# Substitutions in a minibinder against an XRE family regulator

The target was a bacterial transcriptional regulator of the XRE family, or possibly one domain of it.

Target sequence: MITPAQIRAARGLLRWSQKDLSKKSGVSLRAVNRVESEECDPRMSTLKALEYTLEQAGVVFINEEHKVGVYLRSTGQLF

Starting minibinder: SEEERRRIIRRLKRLARRYVRRGNVEGTLRVSRRLLRMADDSDEADEALEDVQVEVLRRDPAFPAAYLAGLQLPEEEEEVNLEEEEEEEEEEEQ

In silico complex, binder last:
Amino acid sequence: MITPAQIRAARGLLRWSQKDLSKKSGVSLRAVNRVESEECDPRMSTLKALEYTLEQAGVVFINEEHKVGVYLRSTGQLF
Amino acid sequence: SEEERRRIIRRLKRLARRYVRRGNVEGTLRVSRRLLRMADDSDEADEALEDVQVEVLRRDPAFPAAYLAGLQLPEEEEEVNLEEEEEEEEEEEQ
Repeated sequence: MITPAQIRAARGLLRWSQKDLSKKSGVSLRAVNRVESEECDPRMSTLKALEYTLEQAGVVFINEEHKVGVYLRSTGQLF
Repeated sequence: SEEERRRIIRRLKRLARRYVRRGNVEGTLRVSRRLLRMADDSDEADEALEDVQVEVLRRDPAFPAAYLAGLQLPEEEEEVNLEEEEEEEEEEEQ
């Protein structure tokens, strides 16, 4: 399950604002803010929408026992 | 007014749930985007949108995939016409 820190890092990699993430995921700006600030237990549907959106934009999430992180998949031409 | 806004939100939520049940991705997108815009300053719209997303994810995987992919596309210019769309959905049920 992706974490608030991973979401913040993913947005940074994509250079997206919270509003950008909101529009592309269908998750309200308030909900994006609540998830990233850890002010609530987000619904699984909310986390799934955010994860899908970020993955479609090229983000890969790592949640392994010995490493947690995010990186941006290179397509070789997005620069 | 606040009461009018709440009534509109309830109608939008009801319409979106019918679109989801019918597998109507385009209708679901249109209504969800209006709820998304209203959610900036309405807790009720925010909650309604979250409830719709629960319904979307309960569908077979092709539906939520199409819905989320559609959100990546530019928005349509026209807004939801509640009376017109509600009539169309009622006719399709018959």

Every structure and binding effect described here came from computational prediction, and none was measured.

## 1. L49Y + Q53N

Both positions lay in binder helix 3, where Leu49 grazed target Gly26 and Ser28, and Gln53 hydrogen-bonded to the Gly26 backbone. The mutant was expected to be a much weaker binder, so the starting design remained the running best. It could not be placed reliably on the target. Tyrosine may have crowded the target loop, or the shorter asparagine may have fallen short of it.

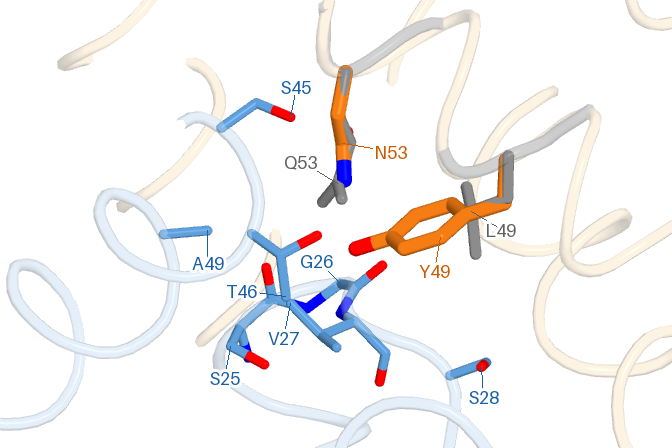
L49Y + Q53N laid onto the earlier pose near target Gly26 and Ser28, with old side chains gray, new ones orange and target residues blue. Only one of the repeated predictions is pictured each time, with dashes for its possible hydrogen bonds; some don't hold up in repeat predictions, and the text doesn't count them.

## 2. Q53H + L68D

Binder Gln53 bonded to the target's Gly26 backbone, while Leu68 in helix 4 rested against target Tyr52. The pair was predicted to be deleterious and was dropped. The binding geometry became uncertain. A carboxylate is a poor replacement for leucine against an aromatic ring, though this mutant alone could not separate the two substitutions.

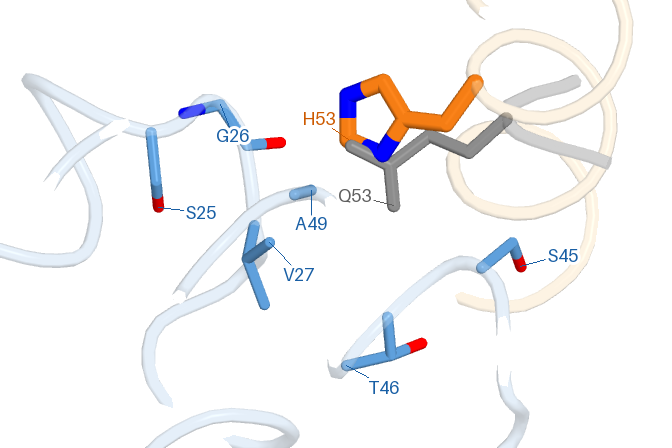
Q53H with target Ser25, Gly26, Val27 and Ser45.

## 3. V54D

Val54 in binder helix 3 made only glancing contact with target Arg43 and Ser45. Predicted affinity rose, and the mutant became the running best. Asp54 lay against Arg43, formed a salt bridge with it and hydrogen-bonded to Ser45. Binder Gln72 also gained a hydrogen bond to target Thr53. The likely benefit was that a carboxylate could engage two polar neighbors with which valine could not bond.

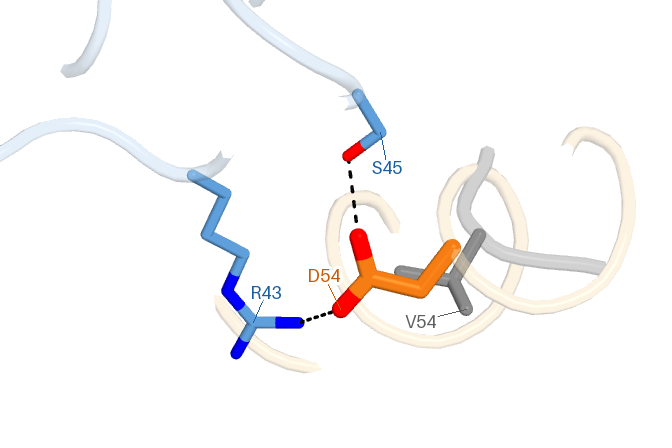
V54D with target Arg43 and Ser45.

## 4. K13R

Lys13 in binder helix 1 had no persistent contact with the target. The substitution was predicted to be neutral and was not kept. Arg13 made no lasting contact either, and exchanging one positive side chain for another away from the interface presumably mattered little.

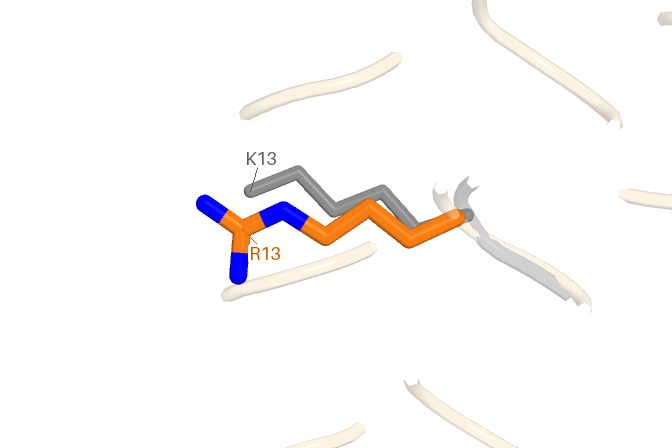
K13R, with no target residue near enough to be drawn.

## 5. Q53H

Binder Gln53, hydrogen-bonded to the backbone of target Gly26, was here replaced on its own. Predicted affinity held steady, and the running best was unchanged. His53 leaned against Gly26 in place of the hydrogen bond, which therefore seemed dispensable. This pointed to L68D as the likelier problem in mutant 2, although that mutant had also lacked Asp54.

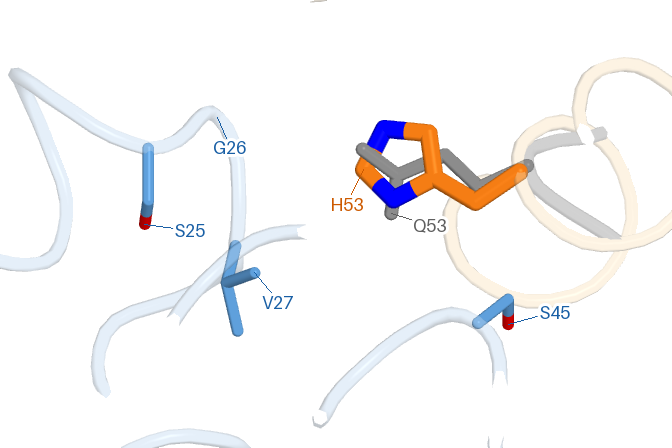
Q53H with target Ser25, Gly26, Val27 and Ser45.

## 6. L71D

Leu71 in binder helix 4 sat against target Gly26. The mutant was expected to bind about as well as the running best and was set aside. Asp71 only brushed target Lys24. Binder Gln72 lost its hydrogen bonds to the Lys24 backbone and Thr53, and Leu68 left target Ala49. Meanwhile, binder Leu57 and Ala65 gained packing against target Met44 and Tyr52, respectively, which may have offset the losses.

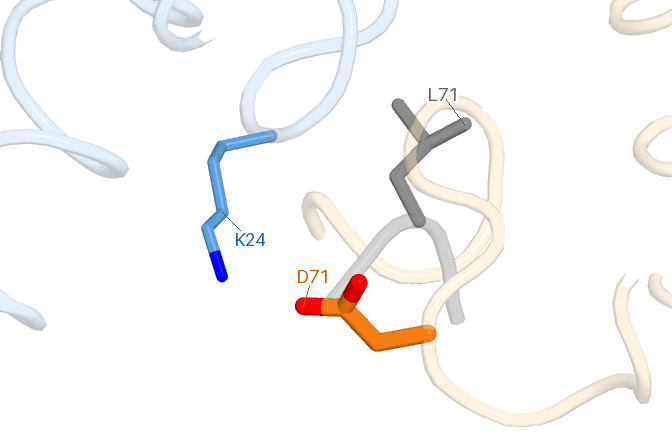
L71D near target Lys24, with the old binder laid onto the new pose.

## 7. E50A

Glu50 in binder helix 3 formed salt bridges with target Arg34 and Arg43. It also lay against Arg43 and bonded to it through its own backbone. Alanine was predicted to be neutral and was not adopted. Both salt bridges disappeared, but the packing and backbone bond survived. Other binder acids near these arginines may have made this charge redundant.

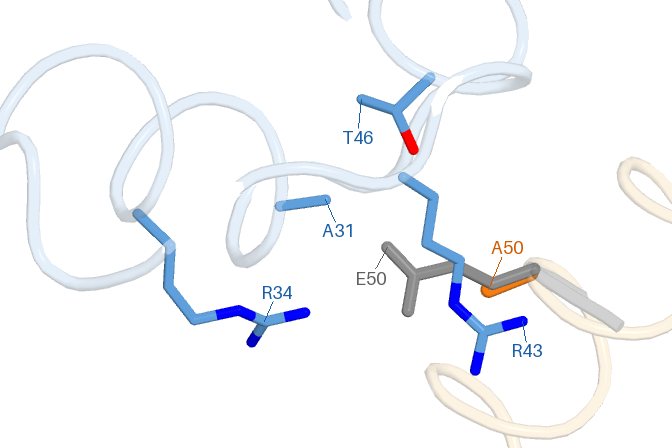
E50A with target Ala31, Arg34, Arg43 and Thr46.

## 8. E50M

The same binder glutamate, bridging target Arg34 and Arg43, was exchanged for a long nonpolar residue. Predicted affinity hardly moved, and Glu50 stayed. Like alanine, Met50 preserved the backbone hydrogen bond and packing with Arg43. The position apparently contributed through contacts that quite different residues could supply.

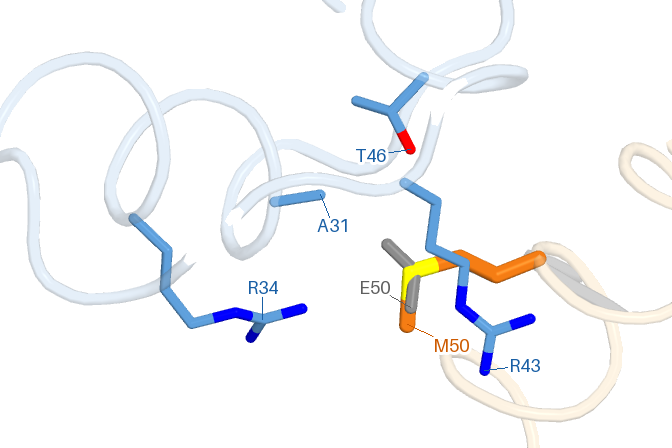
E50M with target Ala31, Arg34, Arg43 and Thr46.

## 9. D46E

Asp46 in binder helix 3 hydrogen-bonded to target Ser28 and formed a salt bridge with Arg34. Glutamate was predicted to stabilize the complex and joined Asp54 in the running best.

Glu46 kept both interactions and added a salt bridge with target Arg30, packing against Ser28 and Arg30, and a hydrogen bond to the Ala31 backbone. One extra methylene probably let the carboxylate reach the start of this target helix, where exposed backbone NH groups suit a negative charge. Elsewhere, a binder backbone bond to Arg30 shifted from Asp40 to Ser42, and Gln53 lost its bond to target Gly26.

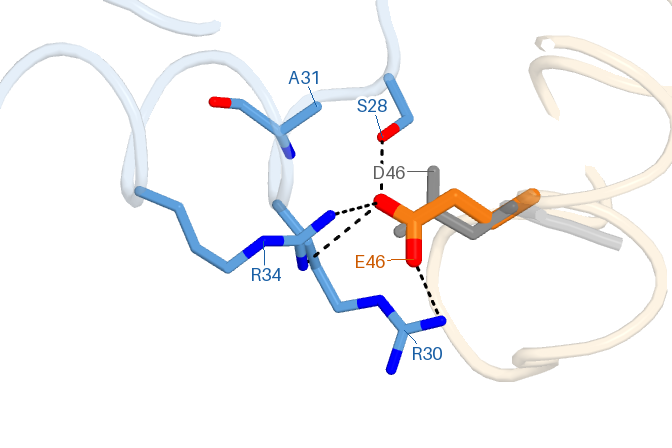
D46E with target Ser28, Arg30, Ala31 and Arg34.

## 10. D40G + A69L

Asp40 in binder helix 2 formed a salt bridge with target Lys19, and Ala69 in helix 4 just reached target Tyr52. Predicted affinity fell, and neither substitution was retained. Gly40 merely skimmed target Arg30, and Leu69 made no more of Tyr52 than alanine had, though binder Gln53 regained its Gly26 bond. The missing salt bridge and glycine's poor helix propensity were plausible causes, but Leu69 could not be excluded.

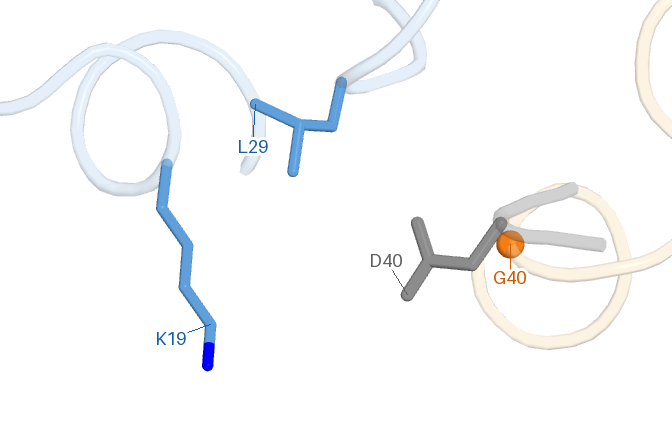
D40G with target Lys19 and Leu29.

## 11. Q53R

In the running best, binder Gln53 now hydrogen-bonded to the backbone of target Ser25. Arginine was predicted to be neutral and was not carried forward. Arg53 bonded to the Gly26 backbone and lay against target Val27 and Ser45, while binder Glu46 lost its bond to the target's Ala31 backbone. The gains and losses may have cancelled.

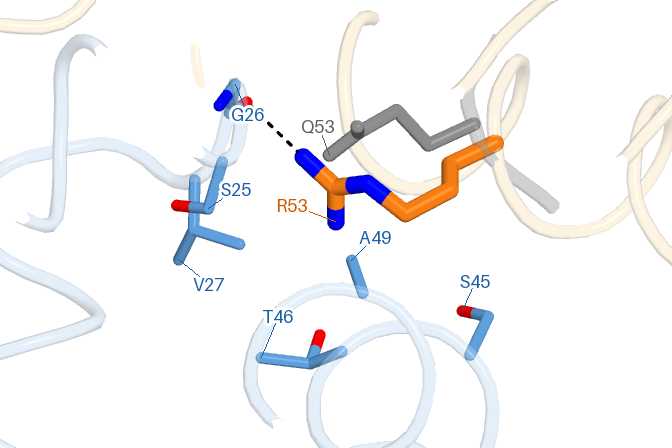
Q53R with target Ser25, Gly26, Val27 and Ser45.

## 12. E46Q + L49V

Binder Glu46 engaged target Ser28, Arg30, Ala31 and Arg34, while Leu49 lightly touched Gly26 and Ser28. The pair was predicted to destabilize the complex severely and was discarded. Gln46 retained only packing against Ser28, and Val49 grazed Gly26. The backbones of binder Ala39 and Ser42 also lost their bonds to Arg30. Removing the charge probably loosened this network, although valine, which favors helices less than leucine, may have contributed.

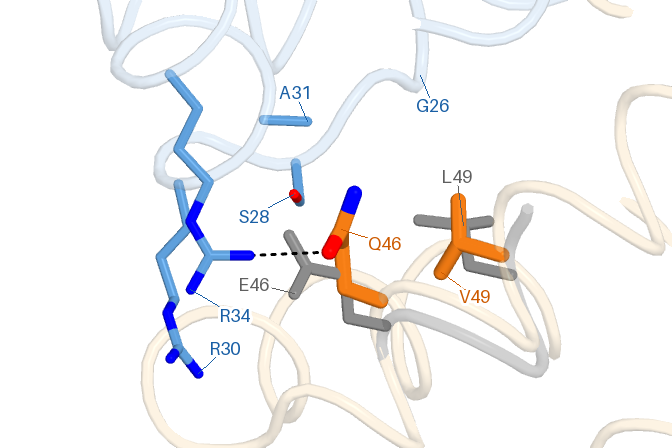
E46Q + L49V with target Gly26, Ser28, Arg30, Ala31 and Arg34.

## 13. A39L

Ala39 in binder helix 2 hydrogen-bonded to target Arg30 through its backbone. With leucine, predicted affinity fell sharply, and the running best stood. No dependable model of the complex emerged. Because the original bond required a close backbone approach, the larger side chain may simply have lacked room near target Ser28.

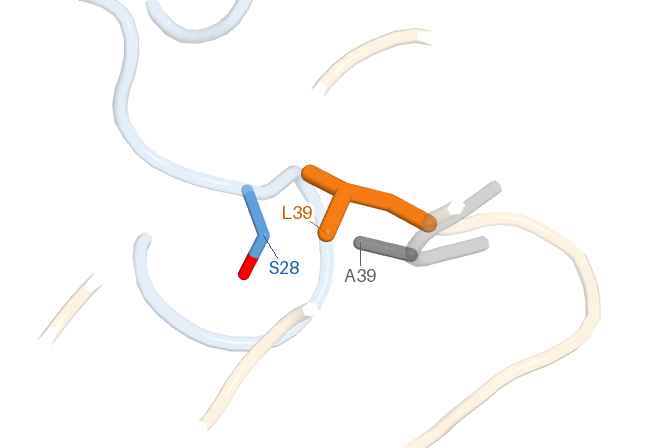
A39L with target Ser28.

## 14. A39I

Binder Ala39, with its backbone bond to target Arg30, was next changed to a beta-branched residue. This mutant was expected to be a far weaker binder and was rejected. Its placement on the target was again unresolved. The similar results for two differently shaped side chains suggested that size was the limitation.

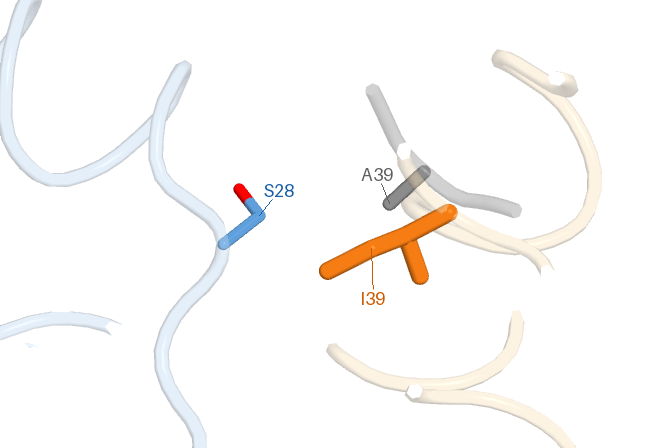
A39I with target Ser28.

## 15. E46K + L49F

Binder Glu46 bridged target Arg30 and Arg34, and Leu49 sat at the edge of Gly26 and Ser28. The combination was predicted to be strongly deleterious and was not kept. It gave no trustworthy bound arrangement. Lysine would have brought a positive charge toward the arginines, and phenylalanine may have crowded the loop. As in mutants 1 and 12, the effect of replacing Leu49 could not be isolated.

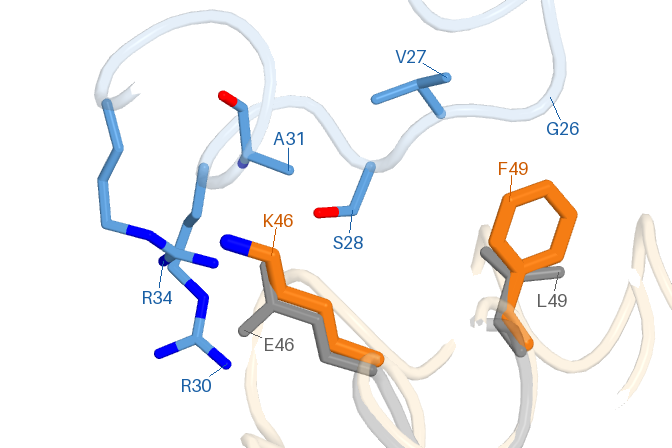
E46K + L49F laid onto the earlier pose near target Gly26, Ser28, Arg30 and Arg34.

## 16. D51Q + Q72W

Asp51 in binder helix 3 formed a salt bridge with target Arg43, and Gln72 in helix 4 bonded to the target's Lys24 backbone. Predicted affinity was essentially unchanged, so the pair was left out.

Trp72 preserved that bond and spread over target Trp16, Lys24, Thr53, Gln56 and Ala57, while binder Leu71 gained packing against Lys24 and Ser25. However, Gln51 made only marginal contact with Arg43, and binder Glu50 lost its backbone bond to that arginine. Added packing may have balanced these polar losses, or neither substitution may have mattered much.

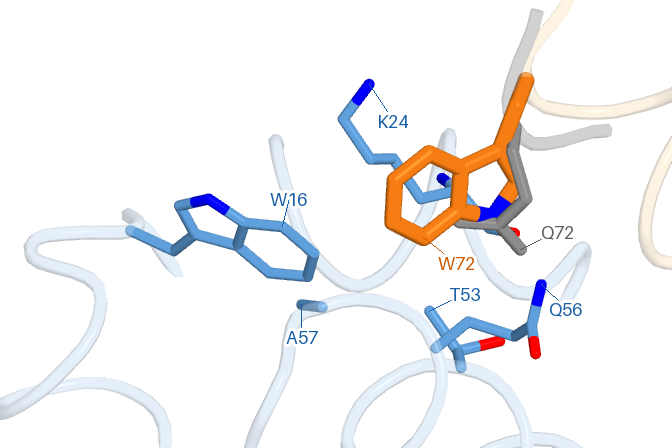
Q72W with target Trp16, Lys24, Thr53, Gln56 and Ala57.

## 17. L57F + L71F

Leu57 in binder helix 3 rested on target Ser45, and Leu71 in helix 4 now only skirted the target from Lys23 to Gly26. The pair was predicted to be beneficial, and both substitutions entered the running best.

Phe57 covered target Ser45, Lys48 and Ala49, and Phe71 settled against Lys24, Ser25 and Gly26. Binder Gln53 also recovered its bond to the Gly26 backbone. The broad rings probably fitted the small residues and the aliphatic parts of the lysines more fully than leucine had, though the gain could not be assigned to either ring.

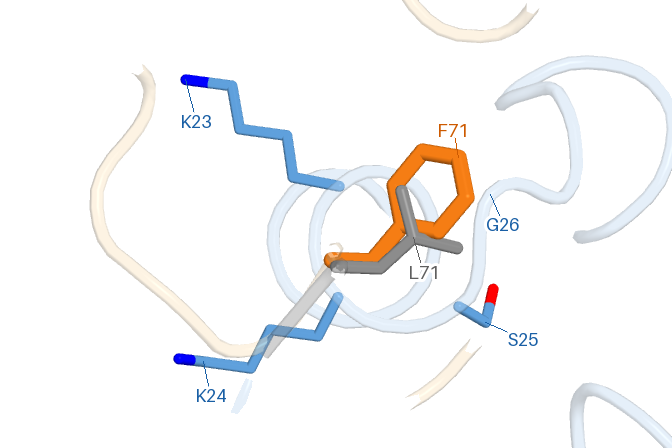
L71F with target Lys23, Lys24, Ser25 and Gly26.

## 18. S42N + D54K

Ser42, in the binder loop before helix 3, bonded to target Arg30 through its backbone, while Asp54 engaged target Arg43 and Ser45. The mutant was predicted to destabilize the complex and was dropped. Asn42 kept the backbone bond, but Lys54 lost the aspartate's interactions and put a positive charge beside Arg43. Charge reversal was the likelier cause, consistent with mutant 3, although it was not tested alone.

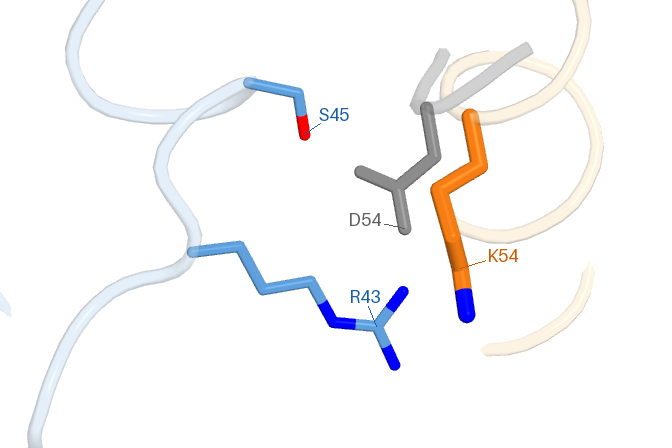
D54K with target Arg43 and Ser45.

## 19. A65F

Ala65 in binder helix 4 had only slight contact with target Tyr52. Phenylalanine was predicted to be neutral, leaving the running best as it was. Phe65 did rest against Tyr52, but the contacts did not explain why this brought no predicted gain.

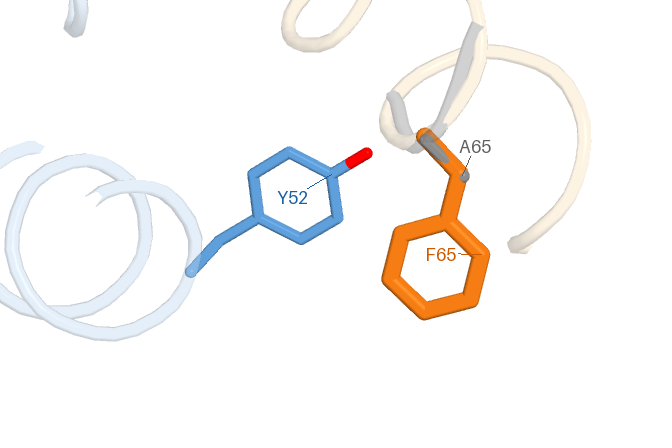
A65F with target Tyr52.

## The final design

The best design overall was mutant 17, which carried D46E + V54D + L57F + L71F. It was expected to be a much stronger binder than the starting design, and its interface was modelled with confidence.

Final sequence: SEEERRRIIRRLKRLARRYVRRGNVEGTLRVSRRLLRMADDSDEAEEALEDVQDEVFRRDPAFPAAYLAGFQLPEEEEEVNLEEEEEEEEEEEQ

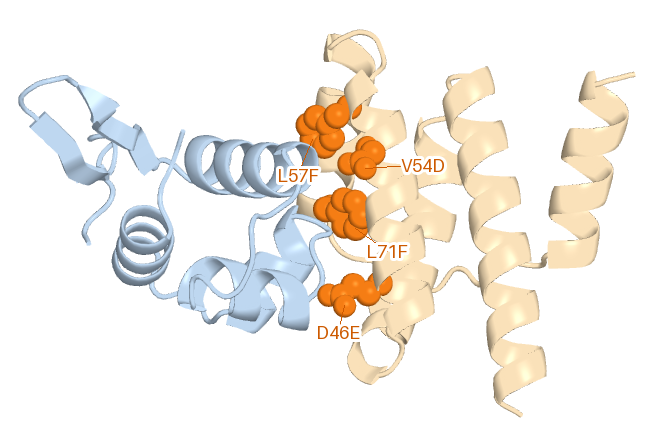
The final complex, with the target pale blue, the binder pale orange and side chains that differ from the start as orange spheres.

## What the predictions favored

The predictions favored acidic binder residues facing the target's arginines. The clearest cases were a glutamate at binder position 46, long enough to reach target Arg30, Ala31 and Arg34 as well as Ser28, and an aspartate at 54, facing Arg43 and Ser45. Binder Asp40 and Asp43 extended this pattern to target Lys19 and Arg30. Mutants that removed the charge at 40 or 46, or reversed it at 46 or 54, had lower predicted affinity, though each carried a second substitution.

Beside these charges, the predictions favored phenylalanines at binder positions 57 and 71 together, covering the target around Ser45 to Ala49 and Lys24 to Gly26. A nonpolar residue at 68, against target Tyr52, also seemed worth preserving. Binder Glu50 tolerated alanine or methionine, and Gln53 tolerated histidine or arginine, while extra packing at 65, or at 72 alongside D51Q, brought no predicted gain.

The clearest thing to avoid was bulk at binder position 39, where alanine apparently let the backbone approach target Arg30. Leu49 was also safest left alone, since every mutant that replaced it was predicted to bind far more weakly, even though its own share of those losses remained unknown.